# Mutating a nanobody against a cullin N-terminal domain protein

The target was a cullin N-terminal domain-containing protein from Rotaria sp. Silwood1.

Target sequence: MLDIYKEYFEAPFVQDSAKFYQREATTFINENPINEYLRWVAQCLVDEENRIKSYLHPSTLEPILKILDNVLIRDNLDRILDEAEFLFNNSRNQGEHVSIIHSPIIALRIRFCALMPKQINVARSVL

Starting nanobody, numbered sequentially along the chain: QVQLQESGGGLVQPGGSLRLSCAASGTDLSSGRNGWYRQAPGKERELVASILKNGRTQYAESVEGRFTISRDNVKNTLYLQMNSLKPEDTAMYYCRDFNENSWGQGTQVTVSS

All structures and binding effects described here were computed, and only experiments could confirm them.

## 1. L52N+K53R+N54R

The starting nanobody was the first template, the best design so far on which each mutant was built. In its CDR2, L52 lay against target N32, and N54 grazed target E31. K53 formed a salt bridge with target E31 and a backbone hydrogen bond with target N30.

The triple mutation was predicted to reduce affinity. The mutant could not be placed reliably on the target, and no single mutation could be blamed.

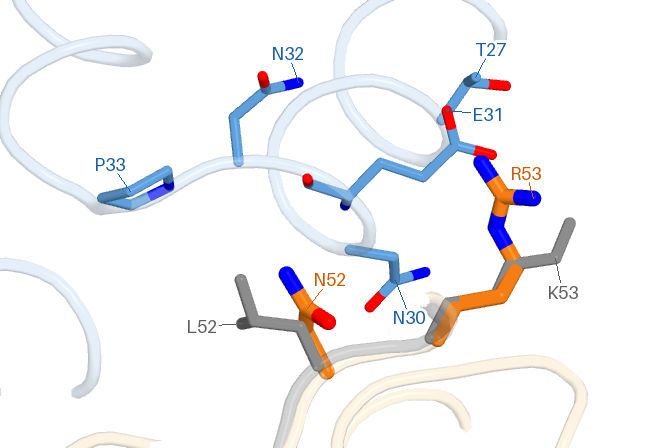
K53R and L52N laid onto the template's pose, with old side chains gray, new ones orange, and target T27, N30, E31, N32 and P33 blue. Each close-up shows one of several predicted models, with close polar atoms joined by dashes; the text follows the consensus of the predictions, so the two can differ.

## 2. S50N

Binder S50, in CDR2, only brushed target E83 and F86. The mutant was predicted to associate far more readily and became the template.

N50 formed a hydrogen bond with target E83. Asparagine reaches farther than serine, which probably brought its amide within range of the carboxylate.

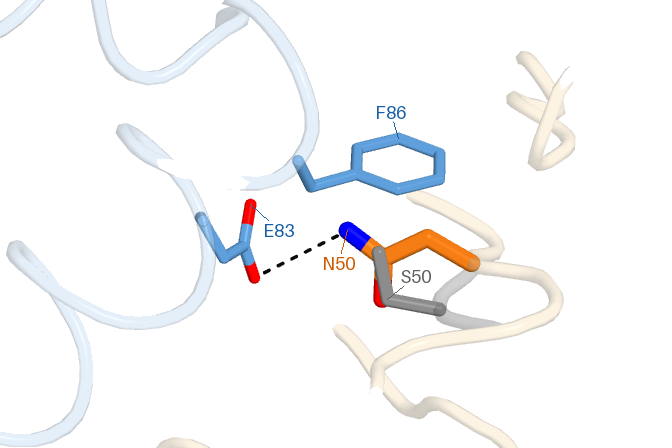
S50N beside target E83 and F86.

## 3. K53T

Binder K53 rested against target N30 and E31, pairing its charge with the glutamate. Against the template, K53T was predicted to leave the nanobody a poorer binder.

T53 kept the backbone bond to target N30 and added a side-chain bond to that residue's backbone, but lost E31. The new bond apparently did not repay the lost salt bridge and packing.

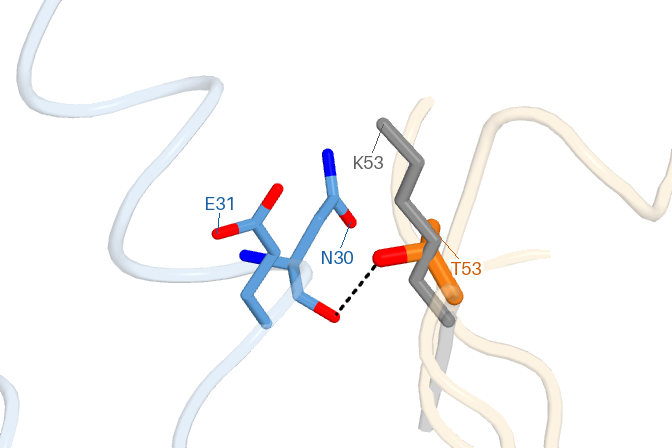
K53T beside target N30 and E31.

## 4. N50K+Y59D+N99L

Binder N50 hydrogen-bonded to target E83, the backbone of CDR2 residue Y59 to target N90, and CDR3 residue N99 to target N30. The mutant's computed hold was far looser than the template's.

No dependable binding arrangement emerged. Removing the amides may have hurt, but this mutant could not separate the three effects.

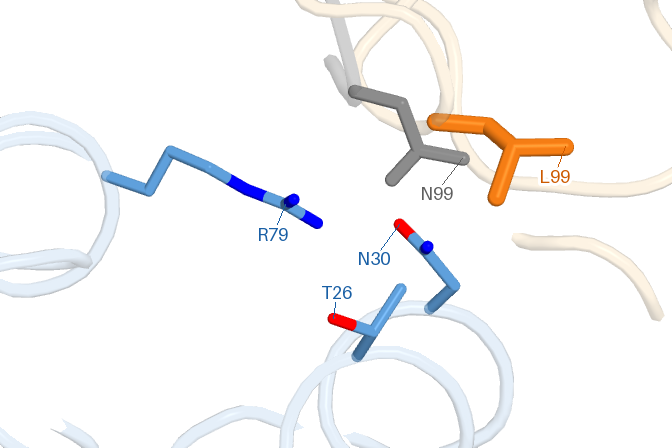
N99L near target T26, N30 and R79.

## 5. Y59D

Binder Y59, which met target N90 through its backbone, was next mutated alone. Y59D was predicted to lower affinity greatly.

The backbone bond survived, and binder R33 and Y37 gained contacts. In CDR3, however, R96, F98 and N101 lost contacts with target R79, I29 and D78, respectively. Replacing an aromatic ring with a small charged group may have altered how the nanobody sat.

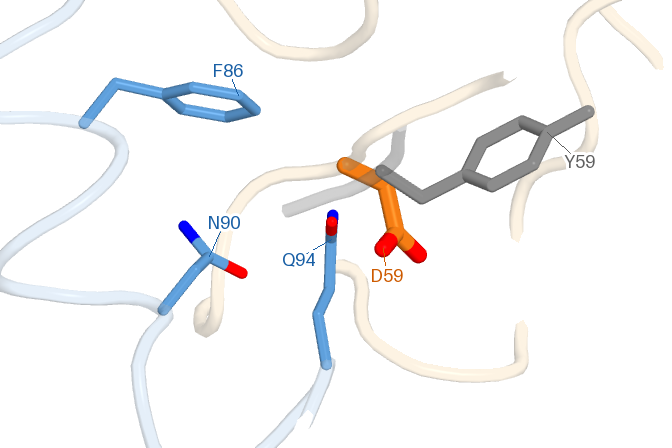
Y59D with target F86, N90 and Q94.

## 6. N101Y

Binder N101, in CDR3, hydrogen-bonded to target D78 and leaned on target R79. The mutant was expected to associate much less readily than the template.

Y101 touched both residues without making the hydrogen bond. Elsewhere, binder L47 lost target E83, while binder Y37 gained a bond to target D82. A compact amide probably suited this charged patch better than a bulky ring.

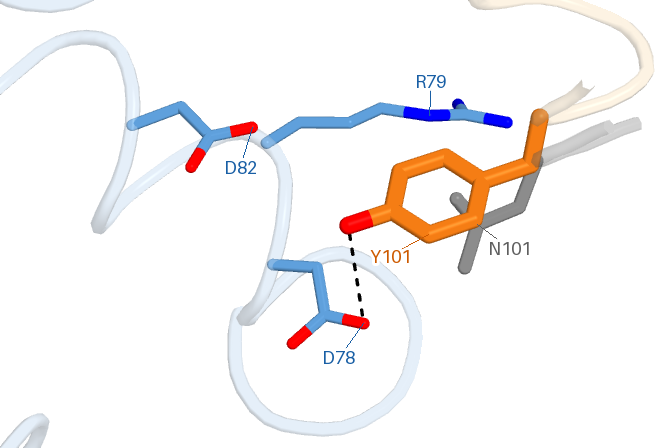
N101Y beside target D78, R79 and D82.

## 7. N99G

Binder N99 made a hydrogen bond to target N30. Glycine here was predicted to yield a weaker binder than the template.

G99 only skimmed target R79, and binder R33 also lost its backbone bond to target N30. Deleting the amide, and perhaps making the loop more flexible, likely loosened the grip around that target residue.

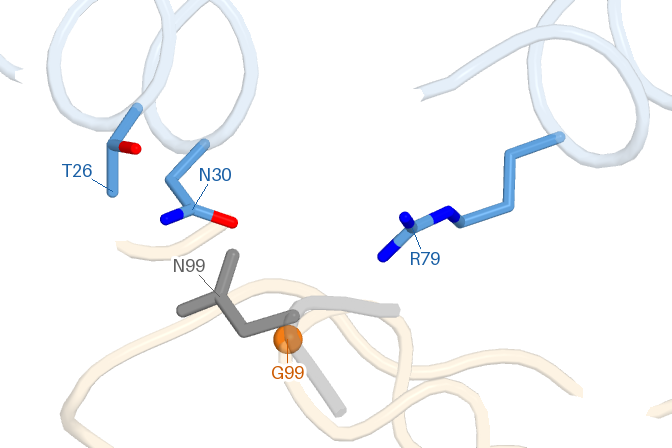
N99G near target T26, N30 and R79.

## 8. L52M+K53Y+N101I

Binder L52 contacted target N32, binder K53 held target N30 and E31, and binder N101 engaged target D78 and R79. Judged against the template, the mutant's modelled hold was far looser.

Its position was too uncertain to read contacts from. Tyrosine lacks lysine's charge and isoleucine's side chain cannot hydrogen-bond, so lost polar interactions were a plausible but untested cause.

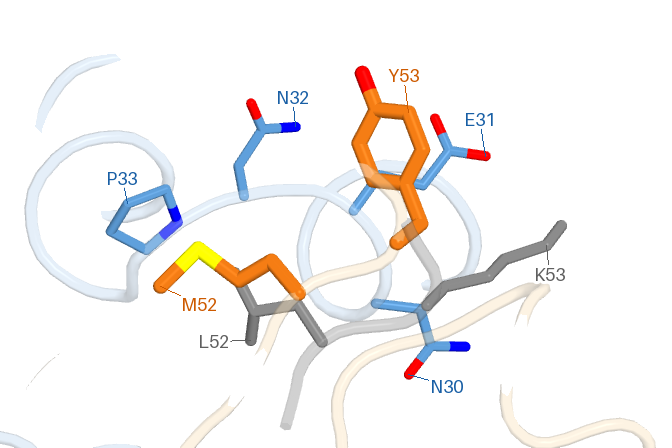
L52M and K53Y with target N30, E31, N32 and P33.

## 9. S31T+Y59I+N99S

Binder S31, in CDR1, lightly touched target N30, while binder Y59 and N99 bonded to target N90 and N30, respectively. Together, the mutations were predicted to reduce affinity sharply.

Again there was no trustworthy pose, so contacts could not explain the loss.

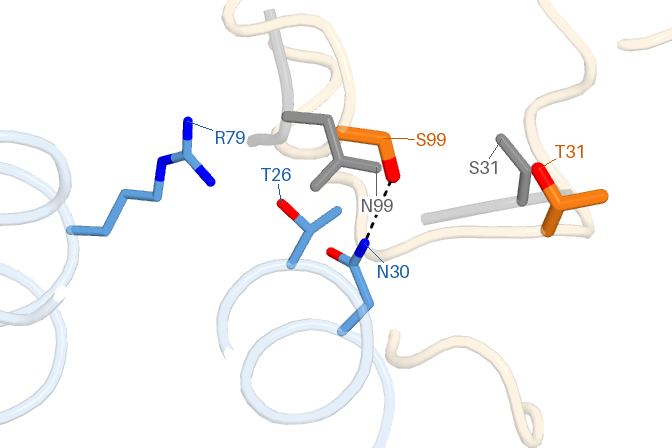
N99S and S31T near target T26, N30 and R79.

## 10. Q58L

Binder Q58, in CDR2, lay against target F86. The mutant was computed to associate far less readily than the template.

It could not be positioned with confidence. Leucine might seem a natural partner for phenylalanine, but its branched shape or lack of a polar tip may have fitted poorly here.

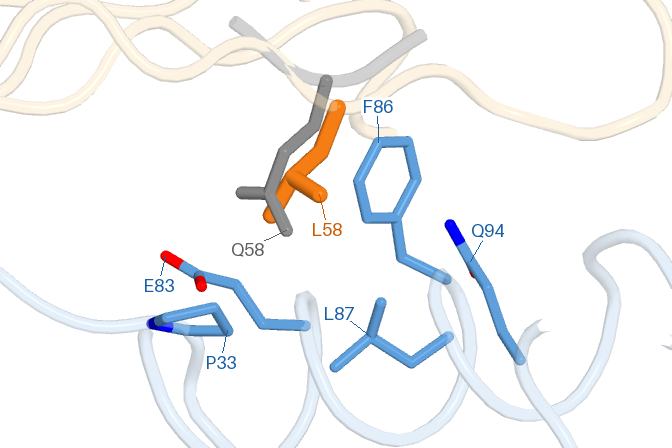
Q58L with target P33, E83, F86, L87 and Q94.

## 11. S31K

Binder S31 had only glancing contact with target N30. S31K was predicted to leave binding about unchanged, and the template remained the S50N design.

K31 made similarly faint contact. The position probably lay too near the edge of the interface for added length or charge to matter.

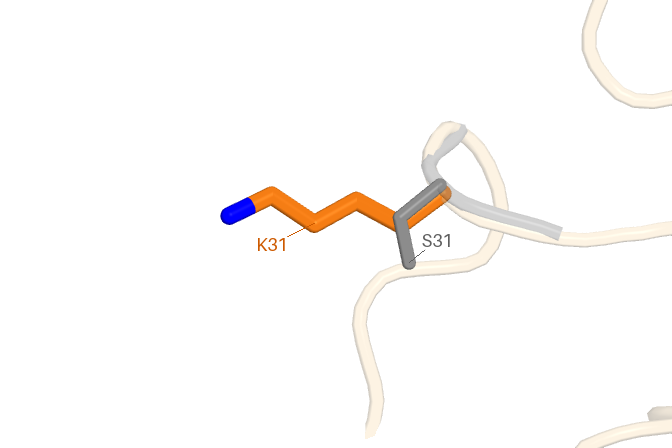
S31K, with no target residue close enough to be drawn.

## 12. L52F

Binder L52 rested on target N32. The mutant's predicted hold was firmer, and L52F joined S50N in the template.

F52 spread across target N30, E31, N32 and P33. Binder Y37 and R56 gained hydrogen bonds to target E83 and N32, respectively, although binder K53, Y59 and A60 gave up contacts. The broad ring likely covered this helix end and adjoining loop better than leucine had.

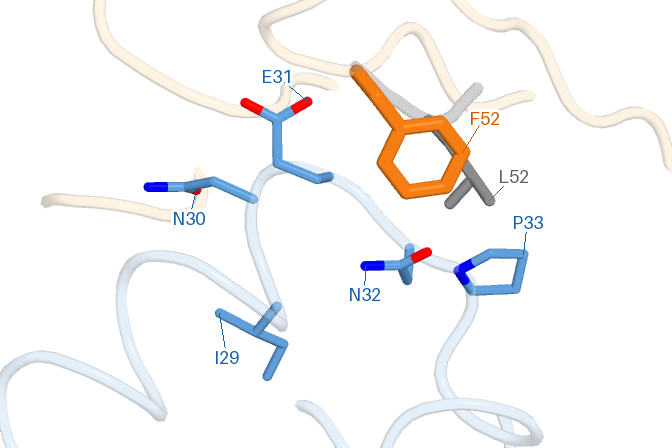
L52F beside target I29, N30, E31, N32 and P33.

## 13. F98L

Binder F98, in CDR3, sat against target I29 and R79 and bonded to the latter through its backbone. Relative to the new template, F98L was predicted to reduce affinity.

L98 kept those contacts, so they did not explain the result. Elsewhere, binder R56 lost its bond to target N32, while binder A60 and R96 gained contacts. The smaller side chain may have filled the space less well in this pose.

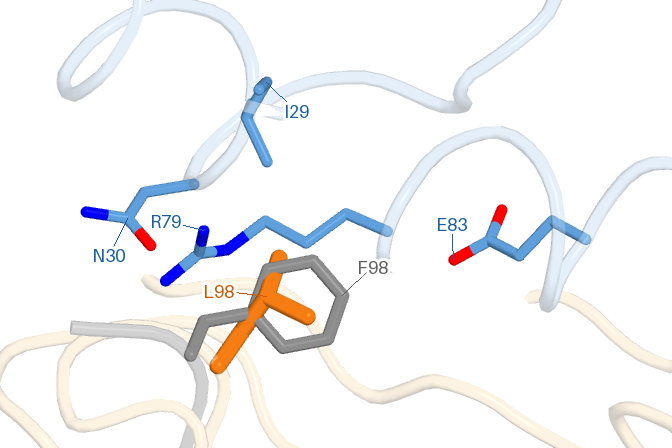
F98L with target I29, N30, R79 and E83.

## 14. N99S

Binder N99 still hydrogen-bonded to target N30. With serine there, the nanobody was expected to associate less readily than the template.

S99 merely grazed target N30 and R79. Binder Y37, F52 and R56 lost contacts, although binder R96 gained a salt bridge to target D78. Taken with N99G, this suggested that the position needed asparagine's reach as well as polarity.

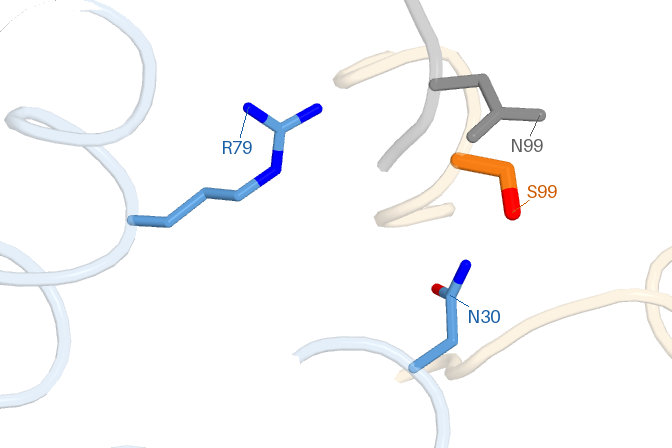
N99S beside target N30 and R79.

## 15. R33P+Y59F+F98L

Binder R33, in CDR1, formed a salt bridge with target E83 and hydrogen bonds with target I29, N30 and N32. Binder Y59 no longer had a consistent partner, and binder F98 touched target I29 and R79. The combination was predicted to make a better binder, and all three mutations entered the template.

The pose shifted. P33 lay against target N30, while L98 kept its backbone bond to target R79 and traded contact with target I29 for E83. Binder framework residues Y37, K43 and E44 gained packing against target F86, N93 and N89, respectively, while binder N50 lost its bond to target E83.

Closer framework contact may have outweighed the losses. No mutation could be credited individually, but F98L, unfavorable alone, evidently could be accommodated in this setting.

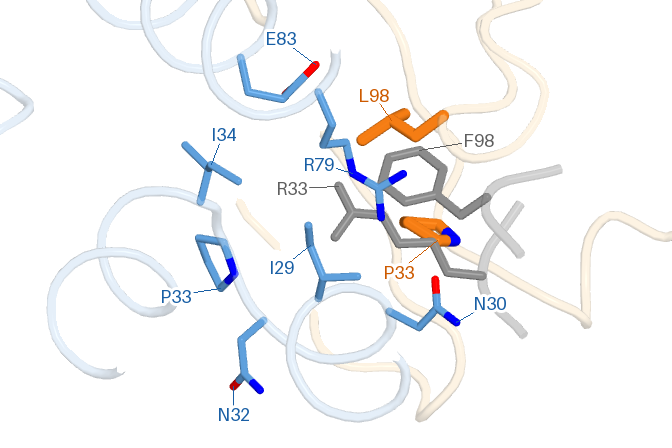
R33P and F98L with target I29, N30, N32, P33, I34, R79 and E83.

## 16. P33D

Binder P33 rested against target N30. Compared with the template, the mutant's computed hold was much looser.

The nanobody adopted a different pose, in which D33 formed a salt bridge with target R51 and a hydrogen bond with target Y55. Arginine at this position had paired with target E83, so aspartate may have been repelled from the original, acidic site.

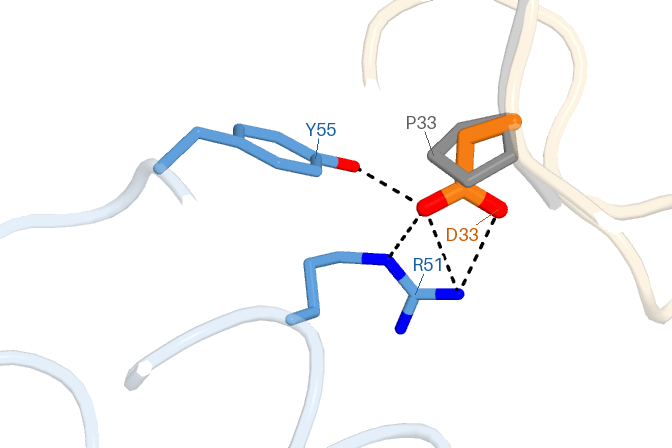
P33D beside target R51 and Y55, with the template laid onto the new pose.

## The final design and what the predictions favored

The best design was mutant 15, carrying R33P+N50's parent mutation S50N+L52F+Y59F+F98L. Its interface was modelled with confidence, and it was predicted to bind far better than the starting nanobody.

Final sequence: QVQLQESGGGLVQPGGSLRLSCAASGTDLSSGPNGWYRQAPGKERELVANIFKNGRTQFAESVEGRFTISRDNVKNTLYLQMNSLKPEDTAMYYCRDLNENSWGQGTQVTVSS

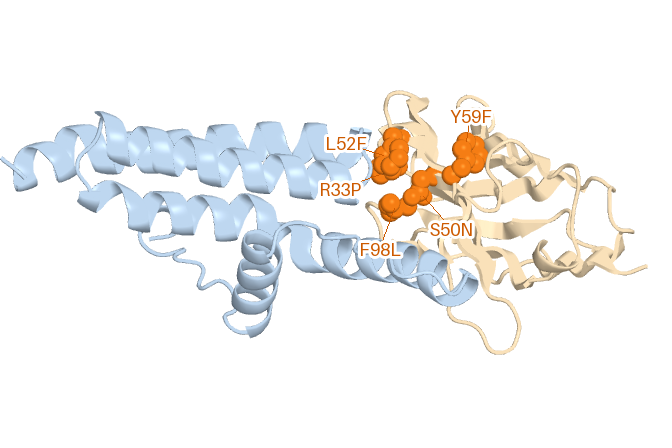
The final complex, with the target pale blue, the binder pale orange, and side chains that differ from the start as orange spheres.

Along target N30 to P33, the predictions favored a broad aromatic ring at binder position 52, lysine over threonine at 53, and asparagine at 99 to reach target N30. Around target D78 to E83, they favored asparagine at binder positions 50 and 101, although both were tested before the pose shifted and neither kept its hydrogen bond in the final model. There, binder R96 paired with target D82 and E83, and binder L98 lay against target R79 and E83.

The framework also carried much of the modelled interface. Binder Y37, R45 and W103 surrounded target F86, and binder K43 to L47 hydrogen-bonded to target N89, N90 and N93, though none of these binder positions was mutated.

The predictions argued against aspartate at binder positions 33 and 59, leucine at 58, tyrosine at 101 and shorter side chains at 99. They supported proline at 33, phenylalanine at 59 and leucine at 98 only as a set.